Side-chain swaps in a minibinder against a Sphingomonadales DUF3617 domain-containing protein

Target sequence: MRSLALLPLLFLCACSDGGGGAPKAKSEPAAALQPGQWEVTSEVTRFTQNDKGAPKINTPAGTKATHSVCVDAADAKKPKPELFAGTDAECKYNDFYMSRGSVNAQLACTRPGLSGDVMMTAAGDFEAATFNTTLDTSTSLSTEGDVTIASKLTGRRTGECTAAPADAKG

Starting binder sequence: NGDKYKDERKIAFFLQSILINAFKLLDFIAEGGDSEEIEKRINRFFFELKKFAKRNPEPSKSFKEYKKDLDRLFRLIKKALEEQ

Predicted starting complex, target first:
Amino acid sequence: MRSLALLPLLFLCACSDGGGGAPKAKSEPAAALQPGQWEVTSEVTRFTQNDKGAPKINTPAGTKATHSVCVDAADAKKPKPELFAGTDAECKYNDFYMSRGSVNAQLACTRPGLSGDVMMTAAGDFEAATFNTTLDTSTSLSTEGDVTIASKLTGRRTGECTAAPADAKG
Amino acid sequence: NGDKYKDERKIAFFLQSILINAFKLLDFIAEGGDSEEIEKRINRFFFELKKFAKRNPEPSKSFKEYKKDLDRLFRLIKKALEEQ
């Protein structure tokens, strides 16, 4: 079978090199998150104002946040969007892939008090108990000033799901 | 500036969609998908990629960041096709 896939590789990739053999999924790349309580830390690495004037959203580089999400067994292969986006926005997936140790997702979000959409893209790697992704946020707002925000997310399973934040301290 | 920002935003969404679709295509091939359907998906995939390349002749920052992952996936897809 002669595939069209060869043409783009010939034009786009000038060097390739595989010193070894074929890539190998010997230790079975992860296909799901382990159910349980997950703690996600984020750090803004870049903040760009895309309109004149001060935007309503202001999360300069270095801004950090933590959120916690329970991932139940039904969500282990496709966690709720709040795992990546946090709980401050209401989000849905426009597209999603999480298998082979890789996660890639496109989230369409809205936030109370904003007049438009807040789109996010998550991309990175995961294992059963950890993930490391970037989250790129871009807005299309009528009046509040558009921004682009790049963040690093680190997720870690901390144990069984908890009923409330106070229980997590105890 | 509205036009440049909107264009870069669309480019980033499209490139991630391309990456997601490449992963899904790899899964379909690796799981023993029908060869006629594989060919249709490959043709559709590269048709959209060619269309994107014509509309965006200069590499964006987003394209540079996705290129490594796309190249790796293309090698894996090529290998999966050879192993059918």
């Amino acid at each position: 079978m002669r595939s069209l896939a060869l043409l783009p590789l010939l034009f786009l990739c000038a060097c390739s090199d595989g010193g070894g053999g074929a890539p190998k999924a010997k230790s079975e790349p992860a296909a799901a998150l382990q159910p349980g309580q997950w703690e996600v830390t984020s750090e803004v690495t870049r903040f760009t104002q895309n309109d004149k004037g001060a935007p309503k959203i202001n999360t300069p580089a270095g801004t950090k946040a933590t959120h916690s999400v329970c991932v139940d067994a039904a969500d282990a292969k496709k966690p709720k969007p709040e795992l990546f986006a946090g709980t401050d926005a209401e989000c849905k997936y426009n597209d999603f892939y999480m298998s082979r140790g890789s996660v890639n997702a496109q989230l369409a979000c809205t936030r109370p008090g904003l007049s438009g959409d807040v789109m996010m893209t998550a991309a990175g790697d995961f294992e059963a108990a950890t993930f490391n992704t970037t989250l790129d946020t871009s807005t299309s707002l009528s009046t509040e000033g558009d921004v682009t925000i790049a963040s690093k997310l680190t997720g870690r399973r901390t144990g069984e799901c908890t009923a409330a934040p106070a229980d997590a301290k105890g | 500036n509205g036009d440049k920002y909107k264009d870069e935003r669309k480019i980033a969404f499209f490139l991630q969609s391309i990456l997601i679709n490449a992963f899904k295509l790899l899964d379909f091939i690796a799981e023993g998908g029908d060869s006629e359907e594989i060919e249709k998906r490959i043709n559709r995939f590269f048709f959209e990629l060619k269309k994107f390349a014509k509309r965006n002749p200069e590499p964006s920052k987003s394209f540079k960041e996705y290129k490594k992952d796309l190249d790796r996936l293309f090698r894996l897809i090529k290998k999966a096709l050879e192993e059918q």

The site lay mainly on target strands, which the 84-residue binder met with its first helix. At one end, binder Tyr5 and Arg9 engaged the strand around target Ser138, and Arg9 paired with target Asp117. Binder Phe13, Gln16, Ile20 and Phe23 continued along the surface, while Lys24 and Asp27 formed salt bridges with target Asp95 and Arg100, respectively. The structures were modeled, and every binding effect is a prediction rather than a measurement.

Each candidate was built from and compared with the best design so far, called the reference. Residues belong to the binder unless marked as the target's.

Carrying p.Lys67Met and p.Leu81Asp, the first candidate was predicted to lose affinity. Neither third-helix position held a steady target contact before or after, so direct contacts did not explain the loss, although the binder shifted.

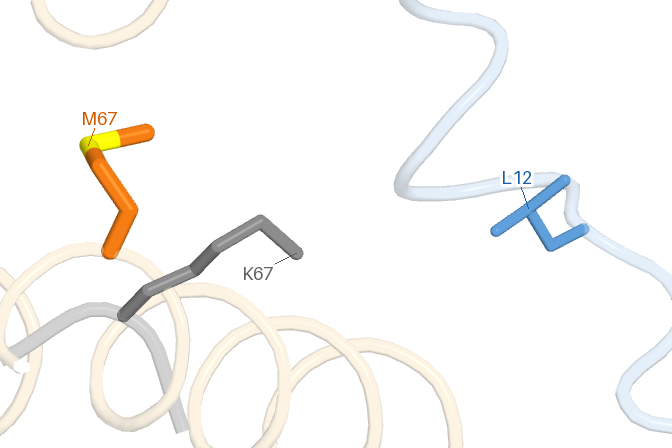
Swap p.Lys67Met near target Leu12, with the old side chain gray, the new one orange and the target's residues blue. Throughout, dashed lines are the polar contacts of just the one model drawn; the text goes by what most predictions agree on, which may be fewer bonds.

Per the model, p.Ile20His with p.Asp27Leu probably impaired recognition severely. Ile20 had rested against target Asp95, Asn104 and Ala105, and Asp27 had bonded to target Tyr97 and Arg100. The candidate could not be placed reliably. Leucine can form neither of those polar bonds, and histidine may have fitted poorly where isoleucine sat.

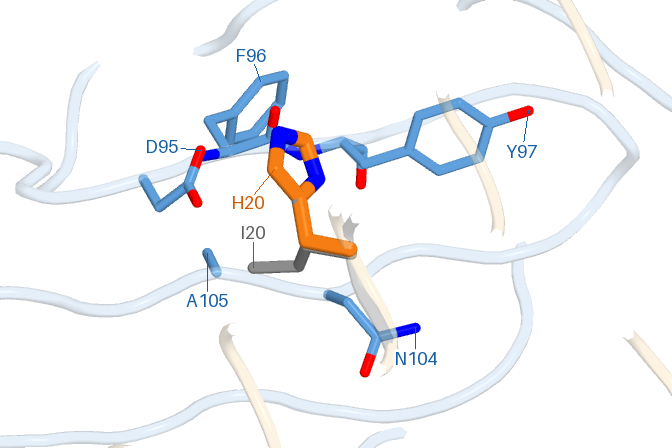
Swap p.Ile20His, overlaid on the reference pose beside target Asp95, Asn104 and Ala105.

With p.Arg9Lys, p.Gln16Glu, p.Phe23Ala and p.Phe74Trp in place, predicted binding fell sharply, and no dependable pose emerged. Lysine kept the charge of Arg9 but lacked its branched hydrogen-bonding group, while alanine removed the ring lying against target Tyr97. Any of the four swaps could have contributed.

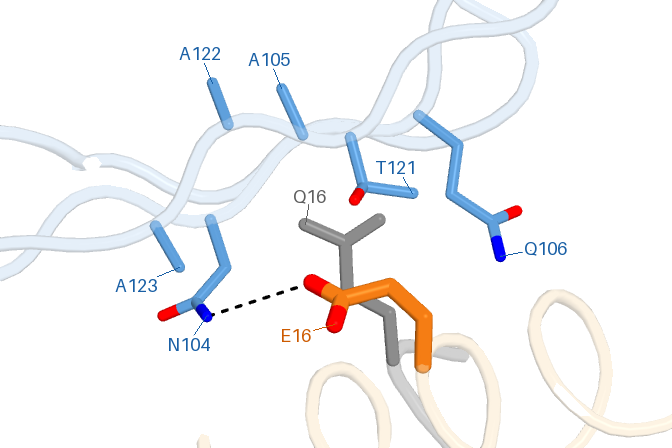
Swap p.Gln16Glu near target Ala105, Gln106 and Thr121.

For p.Asn1Gly with p.Gln16Asn versus the reference, the prediction was better binding. Asn1 had made no lasting contact, whereas the Gly1 backbone hydrogen-bonded to target loop residues Asp51 and Asp146 in a shifted pose. The shorter amide at position 16 traded a bond to the target Ala105 backbone for one to target Gln106, staying against target Thr121. Either swap could have supplied the gain, and both were carried into the new reference.

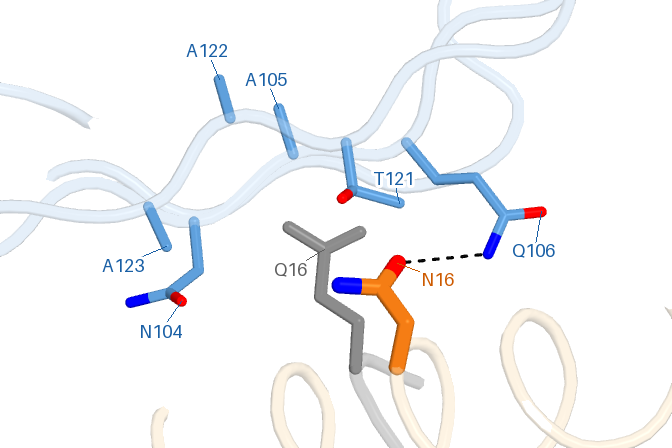
Swap p.Gln16Asn among target Ala105, Gln106 and Thr121.

The p.Gly2Arg, p.Arg9Leu, p.Asn16Ser and p.Glu31Lys candidate, set against this reference, was a much weaker predicted binder. Leu9 touched target Ser138 and Thr148 but lost the salt bridge and hydrogen bonds of arginine. Ser16 no longer bonded to target Gln106, and Gly1 released the target loops, suggesting a broad loss of polar anchoring.

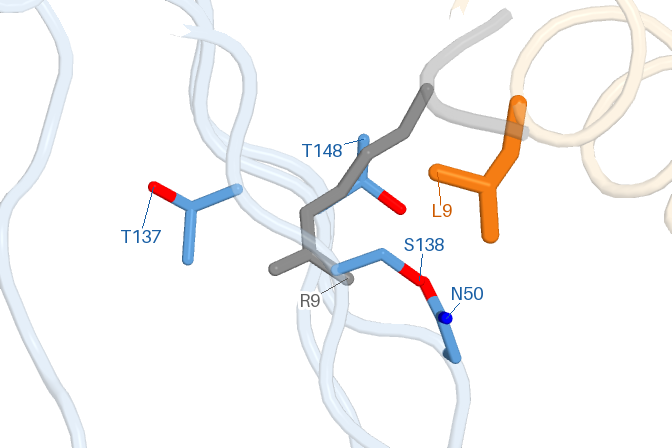
Swap p.Arg9Leu near target Ser138 and Thr148, with the reference overlaid on the new pose.

Once the binder carried p.Ser17Pro and p.Tyr66Glu, its computed affinity fell. Both original residues had only grazed the target. Glu66 met target Ala123 but approached the like charge of target Asp136, and proline may have strained the first helix. The binder moved, and the Gly1 hydrogen bonds disappeared.

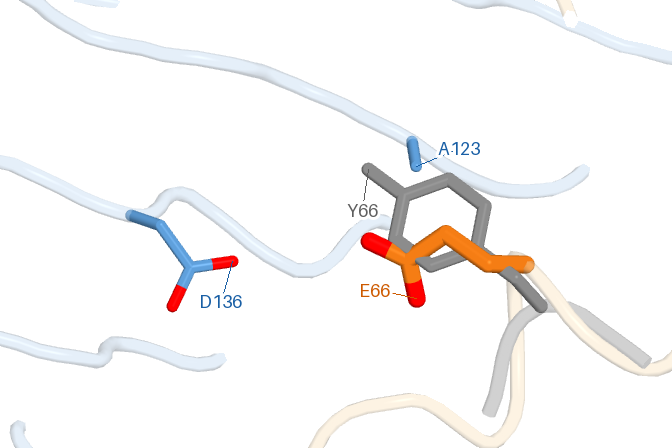
Swap p.Tyr66Glu beside target Ala123 and Asp136, shown in the new pose.

According to the model, p.Gly2Ser, p.Phe13Gln, p.Leu19Thr and p.Asp27Trp probably weakened recognition greatly. No trustworthy arrangement was found, leaving the new contacts unknown. Plausible costs were the removal of the Phe13 ring from target Met119 and of the negative charge facing target Arg100.

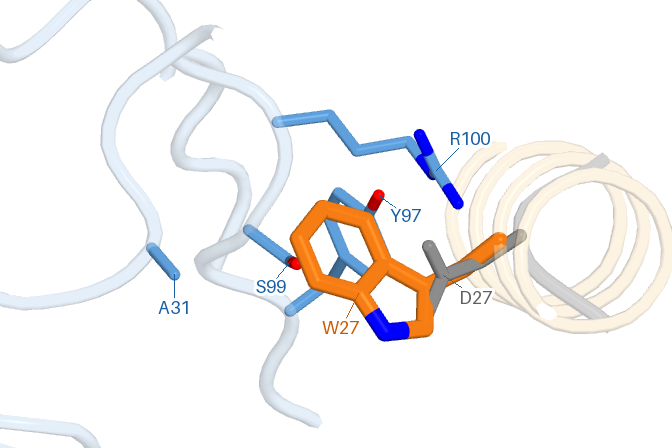
Swap p.Asp27Trp, overlaid on the reference pose near target Tyr97 and Arg100.

With p.Arg9His, p.Phe23Ala, p.Ala30Gln and p.Tyr66Glu installed, modeled binding dropped steeply. His9 lay against target Asp136 and Thr148 without the polar bonds of arginine, and Ala23 kept target Tyr97 but no longer reached target Ser102 or Asn104. New hydrogen bonds in the shifted pose, including one from Gln30 to target Arg100, apparently did not compensate.

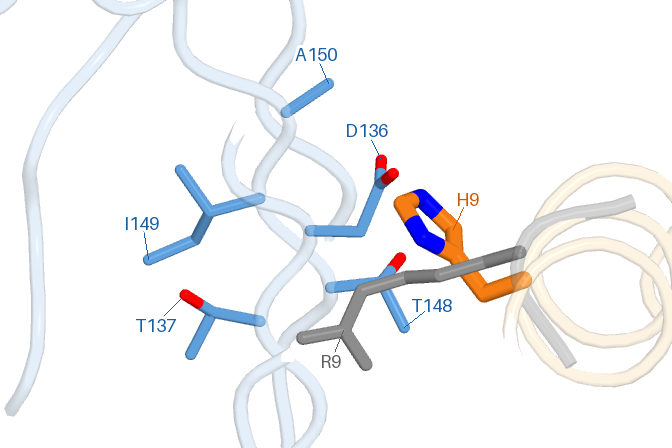
Swap p.Arg9His near target Asp136 and Thr148, shown in the new pose.

Comparing p.Ser17Arg plus p.Lys24Arg with the reference gave roughly equivalent predicted binding. Arg24 preserved lysine's salt bridge to target Asp95 and its hydrogen bond to the target Phe96 backbone. Arg17 also paired with target Asp95 and bonded to the target Asn94 backbone. A second positive charge on an already paired carboxylate perhaps added little, and neither swap was kept.

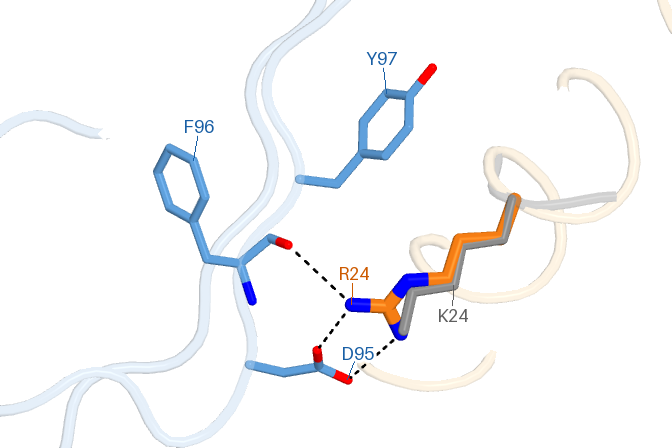
Swap p.Lys24Arg beside target Asp95, Phe96 and Tyr97, shown in the new pose.

The p.Leu19Phe, p.Ile20Val, p.Phe23Tyr and p.Lys24Asn candidate was modeled as a far weaker binder than the reference. Val20 still packed against the strands, and Tyr23 gained a hydrogen bond to target Ser102. However, the short, neutral Asn24 lost the links to target Asp95 and Phe96, a likely but unisolated cost, and Gly1 lost its bonds as the pose changed.

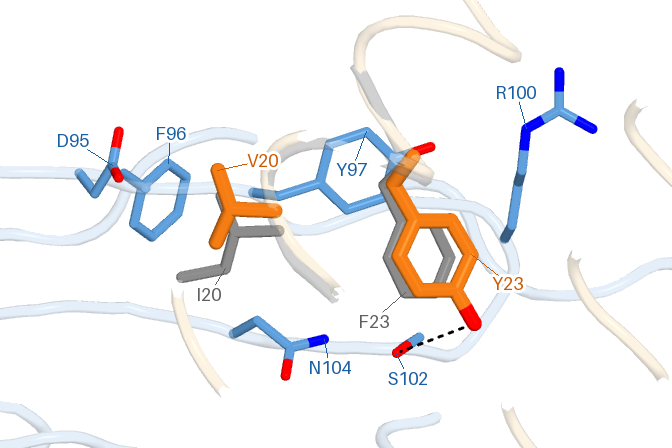
Swaps p.Ile20Val and p.Phe23Tyr near target Asp95, Tyr97 and Ser102, shown in the new pose.

When the binder carried p.Phe13Lys, p.Phe23Tyr, p.Asp27Ser and p.Ala30Ser, its expected affinity fell greatly. Its placement was uncertain. Judging from the reference, lysine would have brought a charge beside hydrophobic target Met119, and serine would have given up the salt bridge to target Arg100.

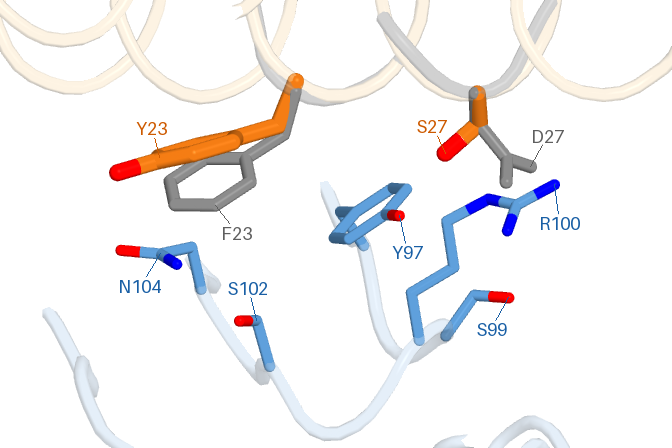
Swaps p.Phe23Tyr and p.Asp27Ser, overlaid on the reference pose near target Tyr97, Arg100 and Ser102.

Per the model, p.Gly1Ala, p.Tyr5Glu, p.Phe13Tyr and p.Asn16Asp probably impaired recognition. Tyr13 retained the contacts of phenylalanine, but Ala1 disengaged, Glu5 lost tyrosine's bonds to the target backbone at Thr139 and Val147, and Asp16 did not bond to target Gln106. The unchanged Arg9 also lost its salt bridge, suggesting that these neighboring anchors supported one another.

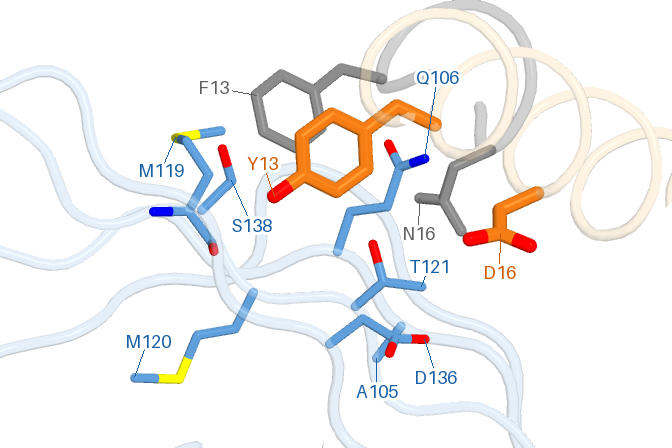
Swaps p.Phe13Tyr and p.Asn16Asp near target Gln106, Met119 and Thr121.

With p.Phe13Leu, p.Phe23His, p.Lys61Glu and p.Glu65Arg in place, predicted binding rose. Leu13 kept the contact with target Met119 and the backbone hydrogen bond to target Gln106, and now packed against that glutamine too. His23 stayed on target Tyr97 and hydrogen-bonded to target Asn104, against which Leu19 also settled. Glu61 made no steady contact, and Arg65 only brushed target Asp136. A small polar ring may have suited this partly polar surface, though no swap was tested alone. All four entered the reference.

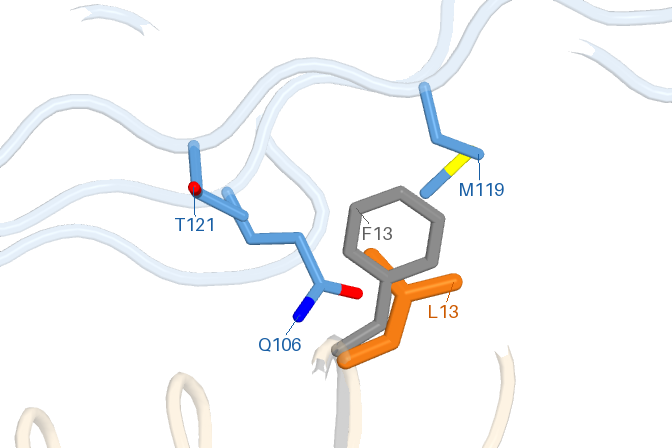
Swap p.Phe13Leu beside target Gln106, Met119 and Thr121, shown in the new pose.

For p.Arg9Glu with p.Phe74Met versus the updated reference, the prediction was far worse binding. Glu9 gave up the arginine network and merely skimmed target Thr148, while Met74 made only glancing contacts. The reversed charge was presumably unwelcome near target Asp117, and the binder shifted, breaking the Gly1 bonds.

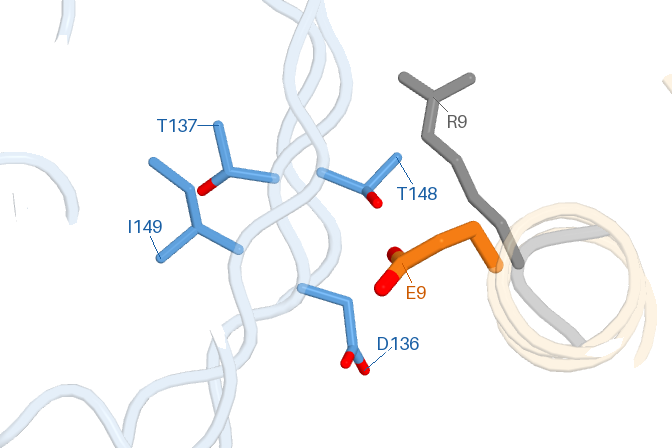
Swap p.Arg9Glu near target Asp136 and Thr148, shown in the new pose.

The p.Arg9Val, p.Asn21Lys, p.Ala30Leu and p.Lys67Ile candidate, set against the reference, was a weaker predicted binder. Val9 rested on target Thr148 without polar bonds, and the other new side chains found no steady partner. In the altered pose, Glu8 formed a salt bridge with target Arg46, which may have partly offset the loss of arginine.

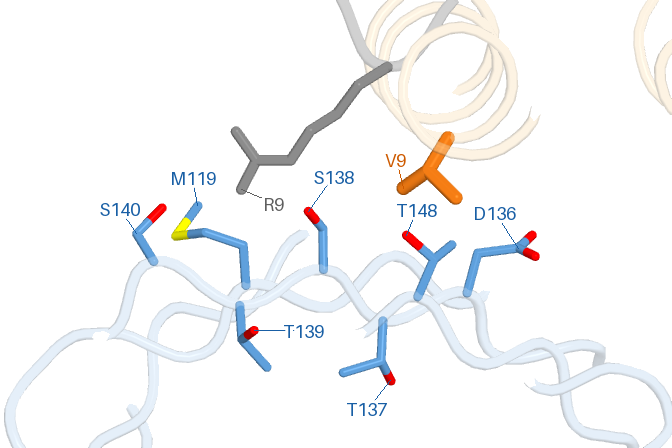
Swap p.Arg9Val near target Met119, Ser138 and Thr148.

The best design overall combined p.Asn1Gly, p.Phe13Leu, p.Gln16Asn, p.Phe23His, p.Lys61Glu and p.Glu65Arg. It was predicted to bind better than the start, with a confidently modeled interface.

Final binder sequence: GGDKYKDERKIALFLNSILINAHKLLDFIAEGGDSEEIEKRINRFFFELKKFAKRNPEPSESFKRYKKDLDRLFRLIKKALEEQ

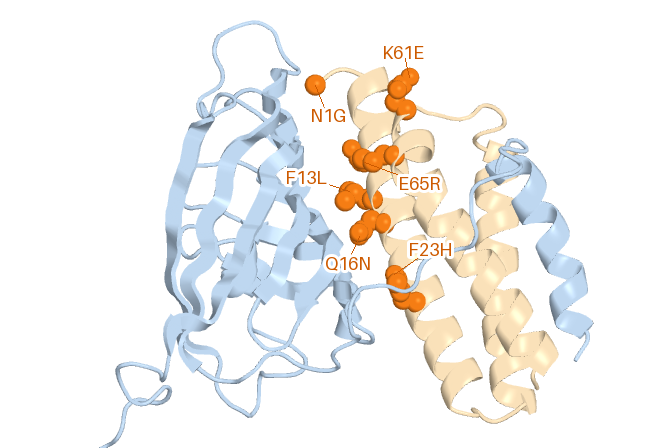
The final complex, with the target pale blue, the binder pale orange and side chains differing from the start as orange spheres.

Overall, the predictions favored a first helix anchored by complementary charges at both ends, although grouped swaps left each preference an inference. At one end, they favored Arg9 against target Asp117 and Ser138, supported by hydrogen bonds from Tyr5 and the Gly1 backbone. At the other, they favored lysine or arginine at position 24 for target Asp95, and Asp27 for target Tyr97 and Arg100. Between these anchors, the preferred residues were hydrophobic Leu13 on target Met119, the neutral amide Asn16 at target Gln106, aliphatic Leu19 and Ile20 around target Asn104, and a His23 ring able both to pack and to hydrogen-bond.

The predictions disfavored every candidate that replaced Arg9, even with lysine, and every one that replaced Ile20 or Asp27. Lysine or glutamine at position 13, an acid at 16, proline at 17, alanine or tyrosine at 23 and glutamate at 66 likewise appeared only in weaker predicted binders. Keeping the anchors while adjusting the residues between them fared better than trading an anchor for new contacts elsewhere.